# Substitutions in a minibinder against a DUF2622 domain-containing protein

The starting design is an 85-residue minibinder with three helices, set against a DUF2622 domain-containing protein from Pseudomonadota.

Target: MANFTVRVELHNASSNDYENLHERMEAADFSRTITTTSGEVYHLPNAEYSYSGNKTIEYVRDLARDTAKRVKPNPAILVTKSDGTRRWSGLDED

Starting design: SAAQQEALRKRSRAIIAKIRKSGSVDKKDYEKARRYFYATRKALRDAGPGSPNAPEMKRLIAALGEFVFRYKAMEAKRQGLQANQ

A model of the two together, with the target as the first chain:
């Protein structure tokens, strides 16, 4: 089981486009929150997502790209595979 | 993890109870319900149909889905997006 952090930037997008993106990404198993092993939930920064699954980084990149393309053409996608640990500051608890 | 899945179920039960008590779904509650809806669907897929928590997850998915659809229908009416054209 691997964890991925995904950043998406839409070009020439309205706030409504980002709302559409968030719902479509959630439907594709990209979460706008991070959940600790003890069950605490924190909100990721805007247009960042977490994906958990036994998948390659290329699979996750392609899924994120294909999902975001349904909202706006040519989305910018960056995927980083976690080596098991992520650290944060300043995130709102759910 | 088991703790993460239990927390999801607890949060799902809480938001359902809140919405039922208030009788309405505002945008913040909609966004929580939508998030928990998709997360619980994934949890059910991962756990499989034989999981002891599967019956509750199915009930949570149904209730959360109802609130998500209710909010979207209400929003469409407010914006005048009904299919008149």
């Amino acid at each position: 089981m691997a964890n991925f952090t995904v950043r998406v930037e839409l070009h020439n997008a309205s706030s409504n486009d980002y709302e559409n993106l968030h719902e479509r990404m959630e439907a594709a198993d990209f979460s706008r929150t991070i959940t600790t092993t003890s069950g605490e939930v924190y909100h990721l920064p805007n247009a960042e997502y977490s994906y958990s699954g036994n998948k390659t980084i290329e699979y996750v990149r392609d899924l994120a790209r294909d999902t975001a393309k349904r909202v706006k053409p040519n989305p910018a996608i960056l995927v980083t595979k976690s080596d098991g640990t992520r650290r944060w500051s300043g995130l709102d608890e759910d | 993890s088991a703790a993460q899945q239990e927390a999801l179920r607890k949060r799902s039960r809480a938001i359902i109870a809140k919405i039922r008590k208030s009788g309405s779904v505002d945008k913040k509650d909609y966004e929580k319900a939508r998030r928990y809806f998709y997360a619980t669907r994934k949890a059910l897929r991962d756990a499989g149909p034989g999981s002891p928590n599967a019956p509750e997850m199915k009930r949570l998915i149904a209730a959360l889905g109802e609130f998500v659809f209710r909010y979207k229908a209400m929003e469409a009416k407010r914006q005048g997006l009904q299919a008149n054209q």

Binder helix 1 lies along target residues Thr35 to Val41. Helix 2 presents basic side chains and tyrosines to the target's acidic Glu19, Glu23, Glu26, Asp29 and Asp94, and helix 3 adds Lys72 beside target Glu23. All structures and binding outcomes here are predicted by modeling, not measured. Substitutions always refer to the binder, and each round is compared with the running best, initially the starting design.

## Round 1: S1F/A7I/Y38F

What happens with a more hydrophobic set of side chains?

Result: The model finds binding far less likely and cannot place the binder reliably. Ala7 rests against target Gly39, where a branched isoleucine may fit poorly. Tyr38, lying on target Glu26 and Ala27, also loses its hydroxyl.

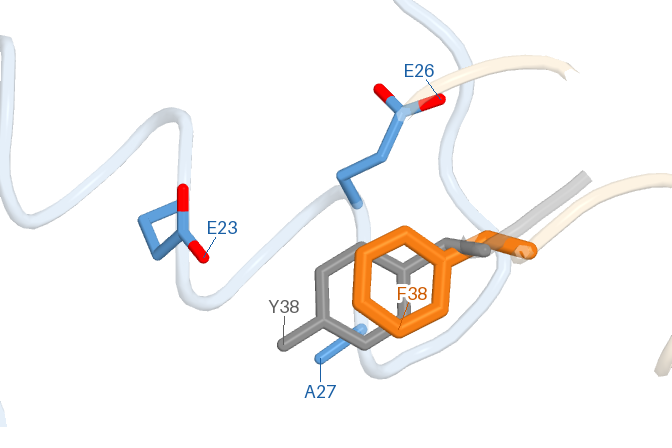
Y38F near target Glu23, Glu26 and Ala27, with the old side chain gray, the new one orange and target residues blue. Dashes in these pictures mark polar contacts in a single prediction; the text follows the consensus of the predictions, so the two can differ.

## Round 2: Q4M/R11V/K32I/R34N

How does the design respond to losing three positive charges and a glutamine?

Result: Predicted binding becomes far less likely, with no dependable pose. Methionine cannot reproduce Gln4's hydrogen bonds to the backbone of target Thr35 and Thr36. Nor can neutral side chains replace the salt bridges from Arg11 to target Asp94 and Arg34 to target Glu26.

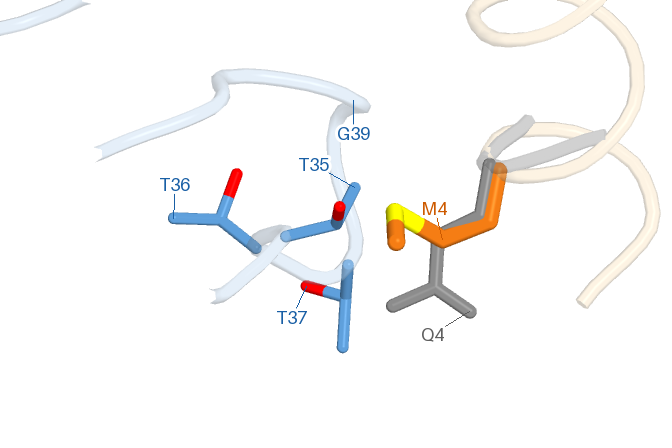
Q4M overlaid on the earlier pose, near target Thr35, Thr36, Thr37 and Gly39.

## Round 3: A3G/Q4R/R34Q/Y38H

What follows from paired changes in helices 1 and 2?

Result: This variant is far less likely to bind, by the model, and its placement is uncertain. Glycine removes the methyl touching target Ser38, and Gln34 has no charge for target Glu26. The changes at Gln4 and Tyr38 may contribute too.

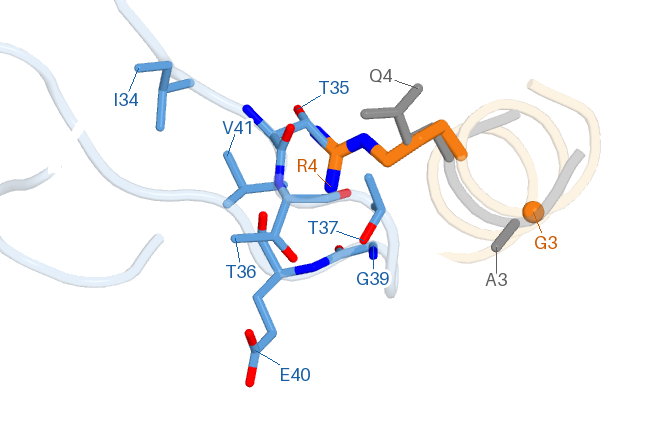
Q4R/A3G overlaid on the earlier pose, near target Thr35, Thr36, Thr37 and Gly39.

## Round 4: A3S/A7H/R45Y

How do polar replacements for two alanines fare alongside a new tyrosine?

Result: The predicted chance of binding stays about the same, and the starting design is kept. Ser3 and His7 hydrogen-bond to the backbone of target Thr37 and Ser38, respectively, while Gln4 loses target Thr36. Tyr45 gives up the salt bridge to target Asp29, but binder Arg41 forms one, which may compensate.

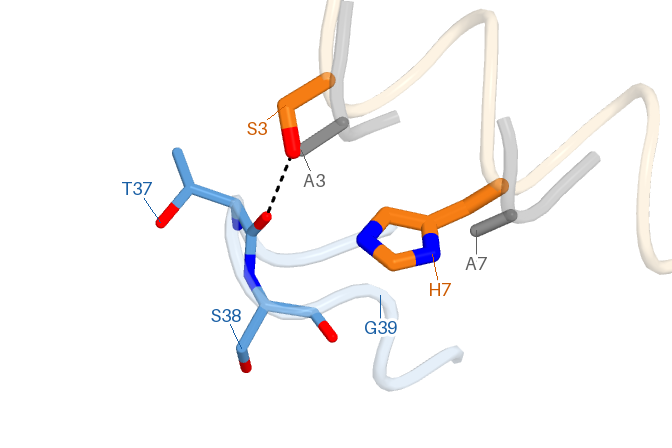
A7H/A3S beside target Thr37, Ser38 and Gly39.

## Round 5: R34K/Y38I/K42N

What does reshaping one face of helix 2 do?

Result: Binding is far less likely in the model, which finds no convincing pose. These positions sit on successive turns facing target Glu23, Glu26, Ala27 and Asp29. Shorter side chains and the missing aromatic ring may cover that surface poorly.

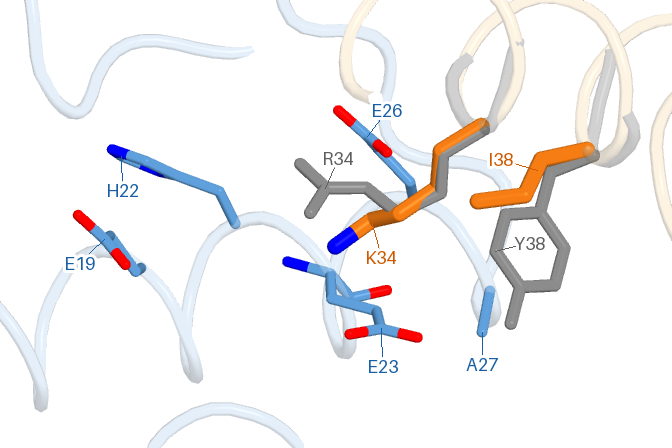
R34K/Y38I overlaid on the earlier pose, near target Glu23, Glu26 and Ala27.

## Round 6: S1G/R11K/R35Y/R45M

What happens when three arginines are exchanged along with the first residue?

Result: The modeled likelihood of binding falls sharply, and no clear pose emerges. Tyr35 and Met45 cannot keep the salt bridges to target Asp94 and Asp29, although Lys11 retains its charge. The individual effects cannot be separated.

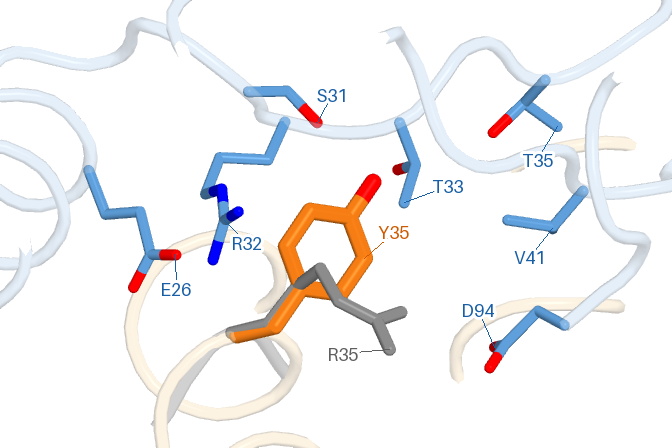
R35Y overlaid on the earlier pose, near target Thr33 and Asp94.

## Round 7: K32R/K42P

How does helix 2 respond to arginine and proline?

Result: By the model, the variant is far less likely to bind and has no reliable placement. Lys32 only grazes target Asp94, whereas Lys42 lies against target Asp29. Proline removes that long, charged side chain and may also distort the helix.

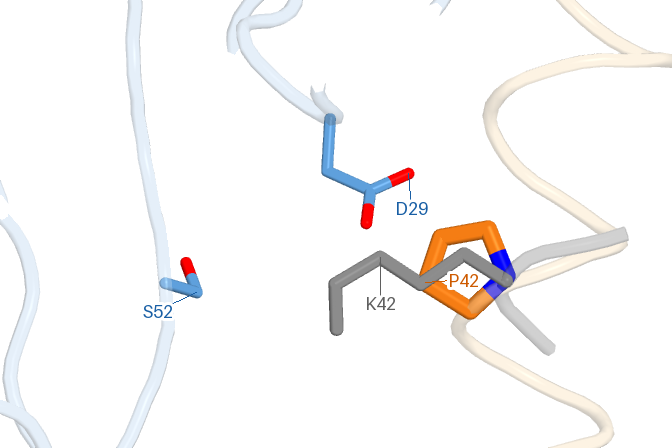
K42P near target Asp29 and Ser52.

## Round 8: K27N/R35Q/Y36L/Y38F

What comes of removing two charges and two hydroxyls?

Result: Binding is predicted to be far less likely, and the pose is unresolved. The substitutions remove Lys27's charge beside target Glu19, along with both Arg35's salt bridge and Tyr36's hydrogen bond to target Asp94. Their combined loss is a plausible cause.

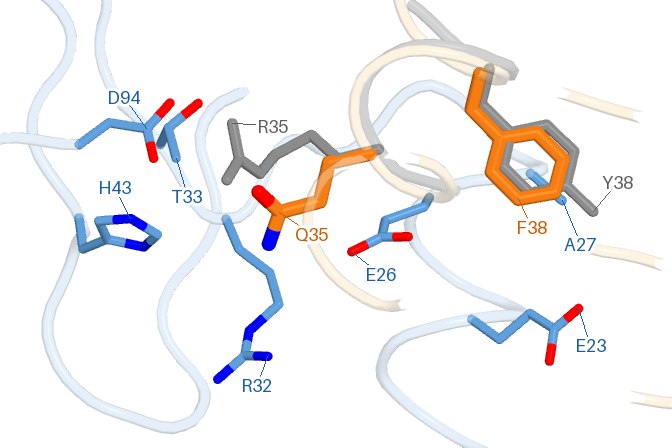
Y38F/R35Q overlaid on the earlier pose, near target Glu26, Ala27, Thr33 and Asp94.

## Round 9: K32Q/K42F

What if two lysines become neutral?

Result: The model rates binding far less likely and settles on no pose. Phenylalanine suits helices better than proline but offers no charge to target Asp29, suggesting that lysine's chemistry matters at position 42. Lys32 changes in both rounds, however, so it may be responsible.

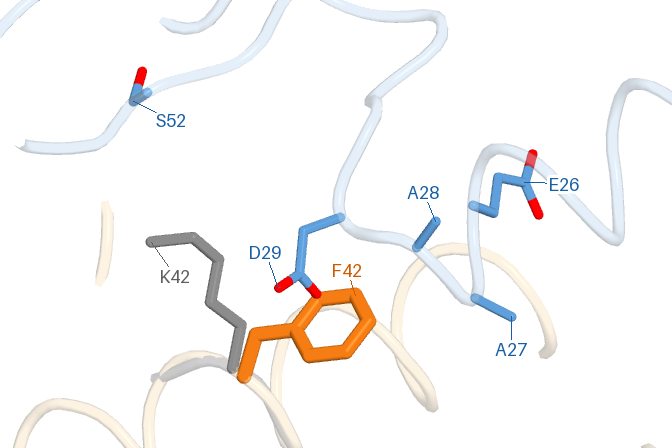
K42F overlaid on the earlier pose, near target Asp29 and Ser52.

## Round 10: A3V/K58I

What do two branched hydrophobic residues bring?

Result: The design is more likely to bind, by the model, and becomes the running best. Val3 keeps alanine's contact with target Ser38 and may fit it more snugly. Position 58, in helix 3, has no lasting target contact before or after, so the contacts leave the gain unexplained.

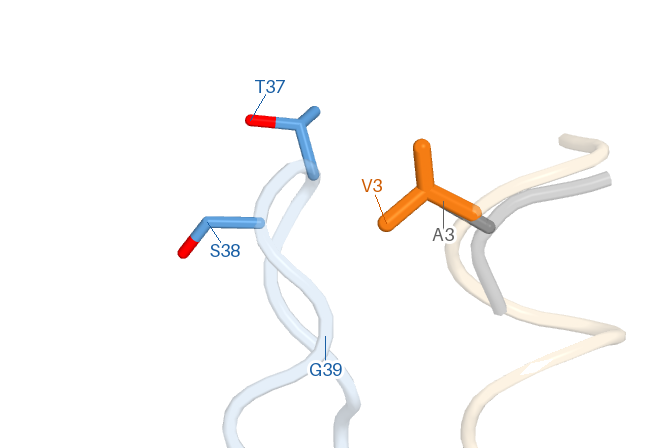
A3V beside target Thr37, Ser38 and Gly39.

## Round 11: V3L/R34K

How do two conservative substitutions fare?

Result: Predicted binding is far less likely. Leu3 leaves target Ser38 and only brushes target Thr37. Lys34 scarcely reaches target Glu23, whereas Arg34 bridges both Glu23 and Glu26 in the running best. Salt bridges from Arg11 and Lys27 also disappear. Shape and reach appear to matter beyond charge or hydrophobicity.

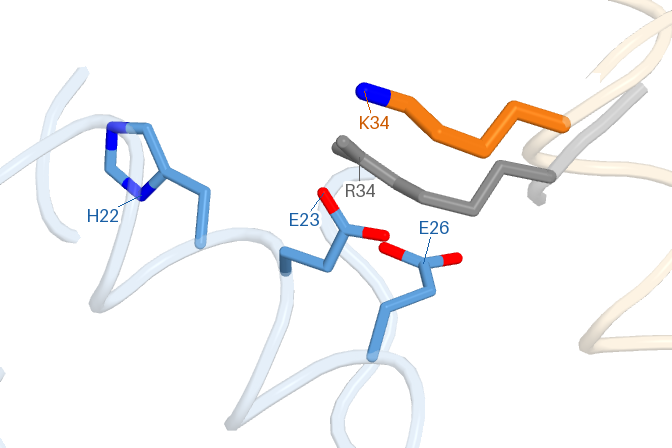
R34K near target His22, Glu23 and Glu26.

## Round 12: Q5E/A39K/K77L

What does one substitution in each helix do?

Result: The model now finds binding more likely, and all three are carried forward. Lys39 reaches far enough to hydrogen-bond to target Ser31, where alanine made no steady contact. This may explain the gain, though Glu5 and Leu77 could act indirectly. Arg34 loses its salt bridge to target Glu23.

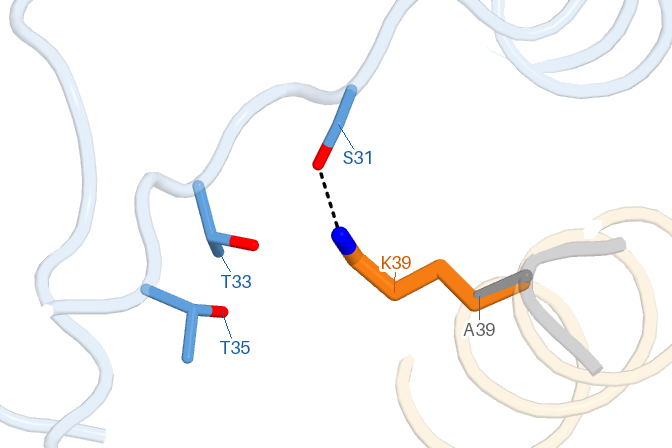
A39K near target Ser31, Thr33 and Thr35.

## Round 13: R20K/K21A/R35S/F69D

What follows from a substantial drop in net positive charge?

Result: The predicted likelihood of binding rises, making this the running best. Ser35 gives up arginine's contacts with target Thr33 and Asp94. Meanwhile, Lys39 gains a hydrogen bond to Thr33, and Arg11 gains one to the Asp94 backbone. The small serine may leave them room, but the other three substitutions, which make no steady target contact, could also contribute.

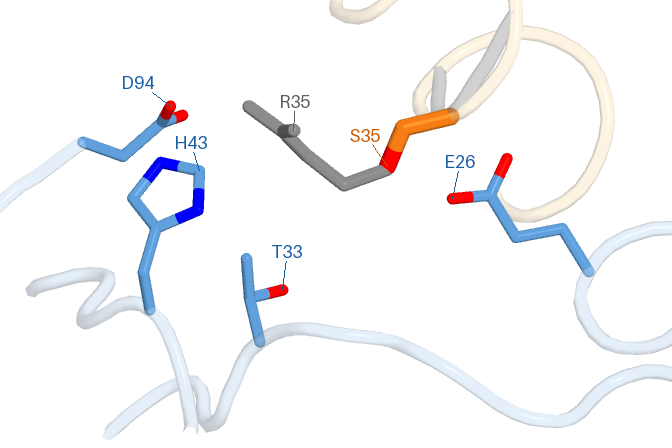
R35S near target Glu26, Thr33 and Asp94.

## Round 14: K27Y/R34Q/S35Y/Y36W

How does helix 2 take more aromatic bulk and less charge?

Result: Binding becomes far less likely in the model, with no trustworthy pose. Positions 27 and 34 can no longer form salt bridges to target Glu19 and Glu26. Trp36 lacks the hydroxyl that bonds to target Asp94, and Tyr35 may crowd its neighbors.

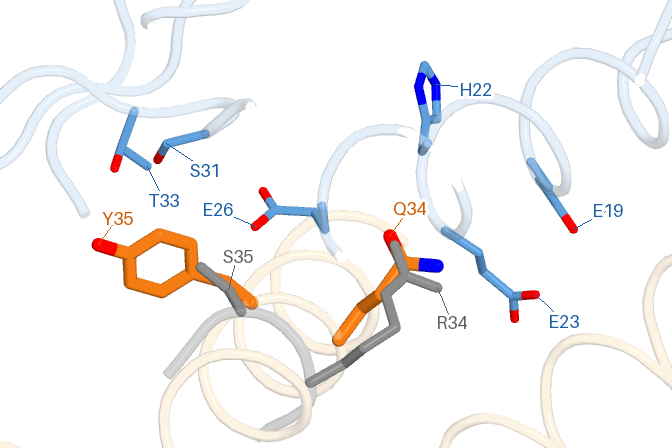
R34Q/S35Y near target Glu23, Glu26, Ser31 and Thr33.

## Round 15: R34L/K42R/R45Y

What happens when the arginines along helix 2 are redistributed?

Result: The variant is far less likely to bind, by the model. Leu34 still touches target Glu23 but loses the salt bridge to target Glu26, which Lys39 takes up while leaving target Thr33. Arg42 bridges target Asp29 in place of position 45, but drops lysine's hydrogen bond to the target Ser52 backbone. Since round 4 tolerates R45Y, positions 34 and 42 are the likelier causes.

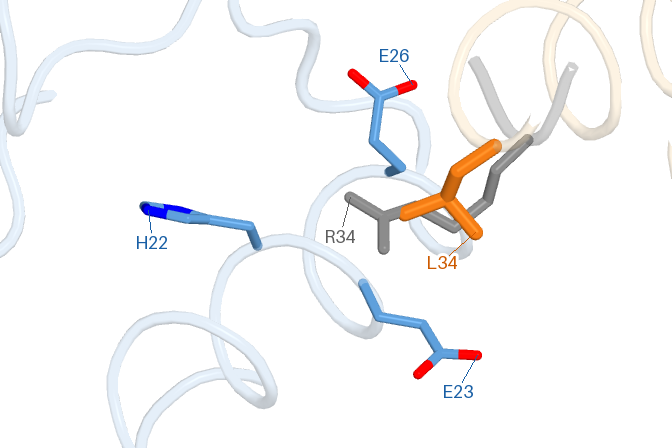
R34L near target His22, Glu23 and Glu26.

## Round 16: V3A/S35R/K39Q/A63E

What does restoring two original residues do alongside two new ones?

Result: Modeled binding is less likely. Ala3 loses target Ser38, and Gln39 keeps the hydrogen bond to target Ser31 but not Thr33. Arg35 regains target Thr33 and Asp94 while Arg11 loses Asp94, suggesting that the arginines compete here. Glu63 stays out of contact.

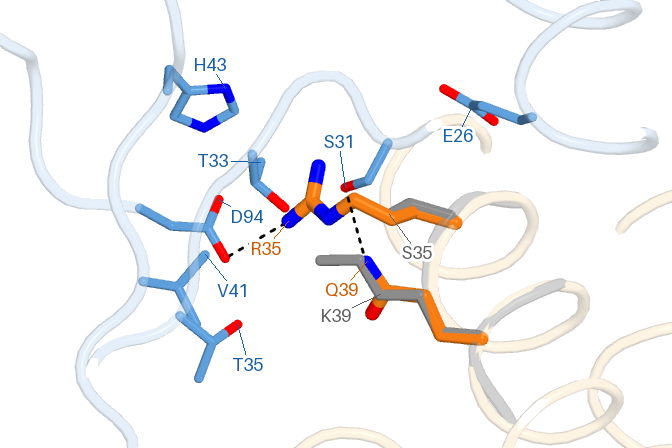
K39Q/S35R near target Ser31, Thr33 and Asp94.

## Round 17: R11K/E31R/R41K

How do two arginine-to-lysine swaps and a charge reversal fare?

Result: The predicted chance of binding barely moves, so the running best stands. Lys11 preserves arginine's contacts with target Val41 and Asp94. Arg31 turns a like-charge encounter with target Glu19 into a salt bridge, but Lys27 loses its own bridge there, and Lys41 drops the hydrogen bond to the target Ala27 backbone. Gains and losses may cancel.

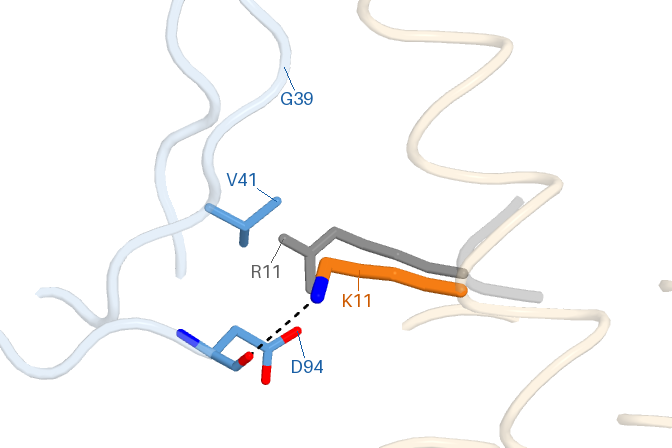
R11K near target Gly39, Val41 and Asp94.

## The final design

The best overall is the round 13 design, carrying A3V/Q5E/R20K/K21A/R35S/A39K/K58I/F69D/K77L. It has a confidently modeled interface and is predicted to be far more likely to bind than the start.

Final design: SAVQEEALRKRSRAIIAKIKASGSVDKKDYEKARSYFYKTRKALRDAGPGSPNAPEMIRLIAALGEFVDRYKAMEALRQGLQANQ

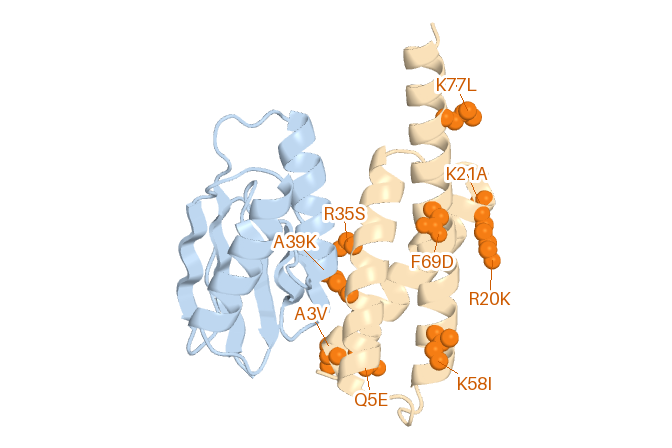
The final complex, with the target pale blue, the binder pale orange and side chains that differ from the start as orange spheres.

## What this target wants from a binder

The predictions favor long, basic side chains facing the target's acids: binder Lys27 at Glu19, Lys72 at Glu23, Arg34 at Glu26, and Lys42 and Arg45 at Asp29. Arginine or lysine at position 11 can serve target Val41 and Asp94. Tyr36 supplies a hydroxyl for Asp94, and Tyr38 a ring against target Glu26 and Ala27.

Along the target's Thr35 to Gly39 stretch, they favor a compact valine at binder position 3 and backbone hydrogen bonds from Gln4. Near target Ser31 and Thr33, they favor a far-reaching Lys39 beside a small Ser35.

Avoid replacing Arg34, Tyr38 or Lys42, since every variant that does so, even conservatively, is far less likely to bind in the model. Treat Gln4, Lys27, Lys32 and Tyr36 cautiously as well, and avoid proline in helix 2 or an aromatic ring at position 35. Every round combines substitutions, so these preferences remain inferences.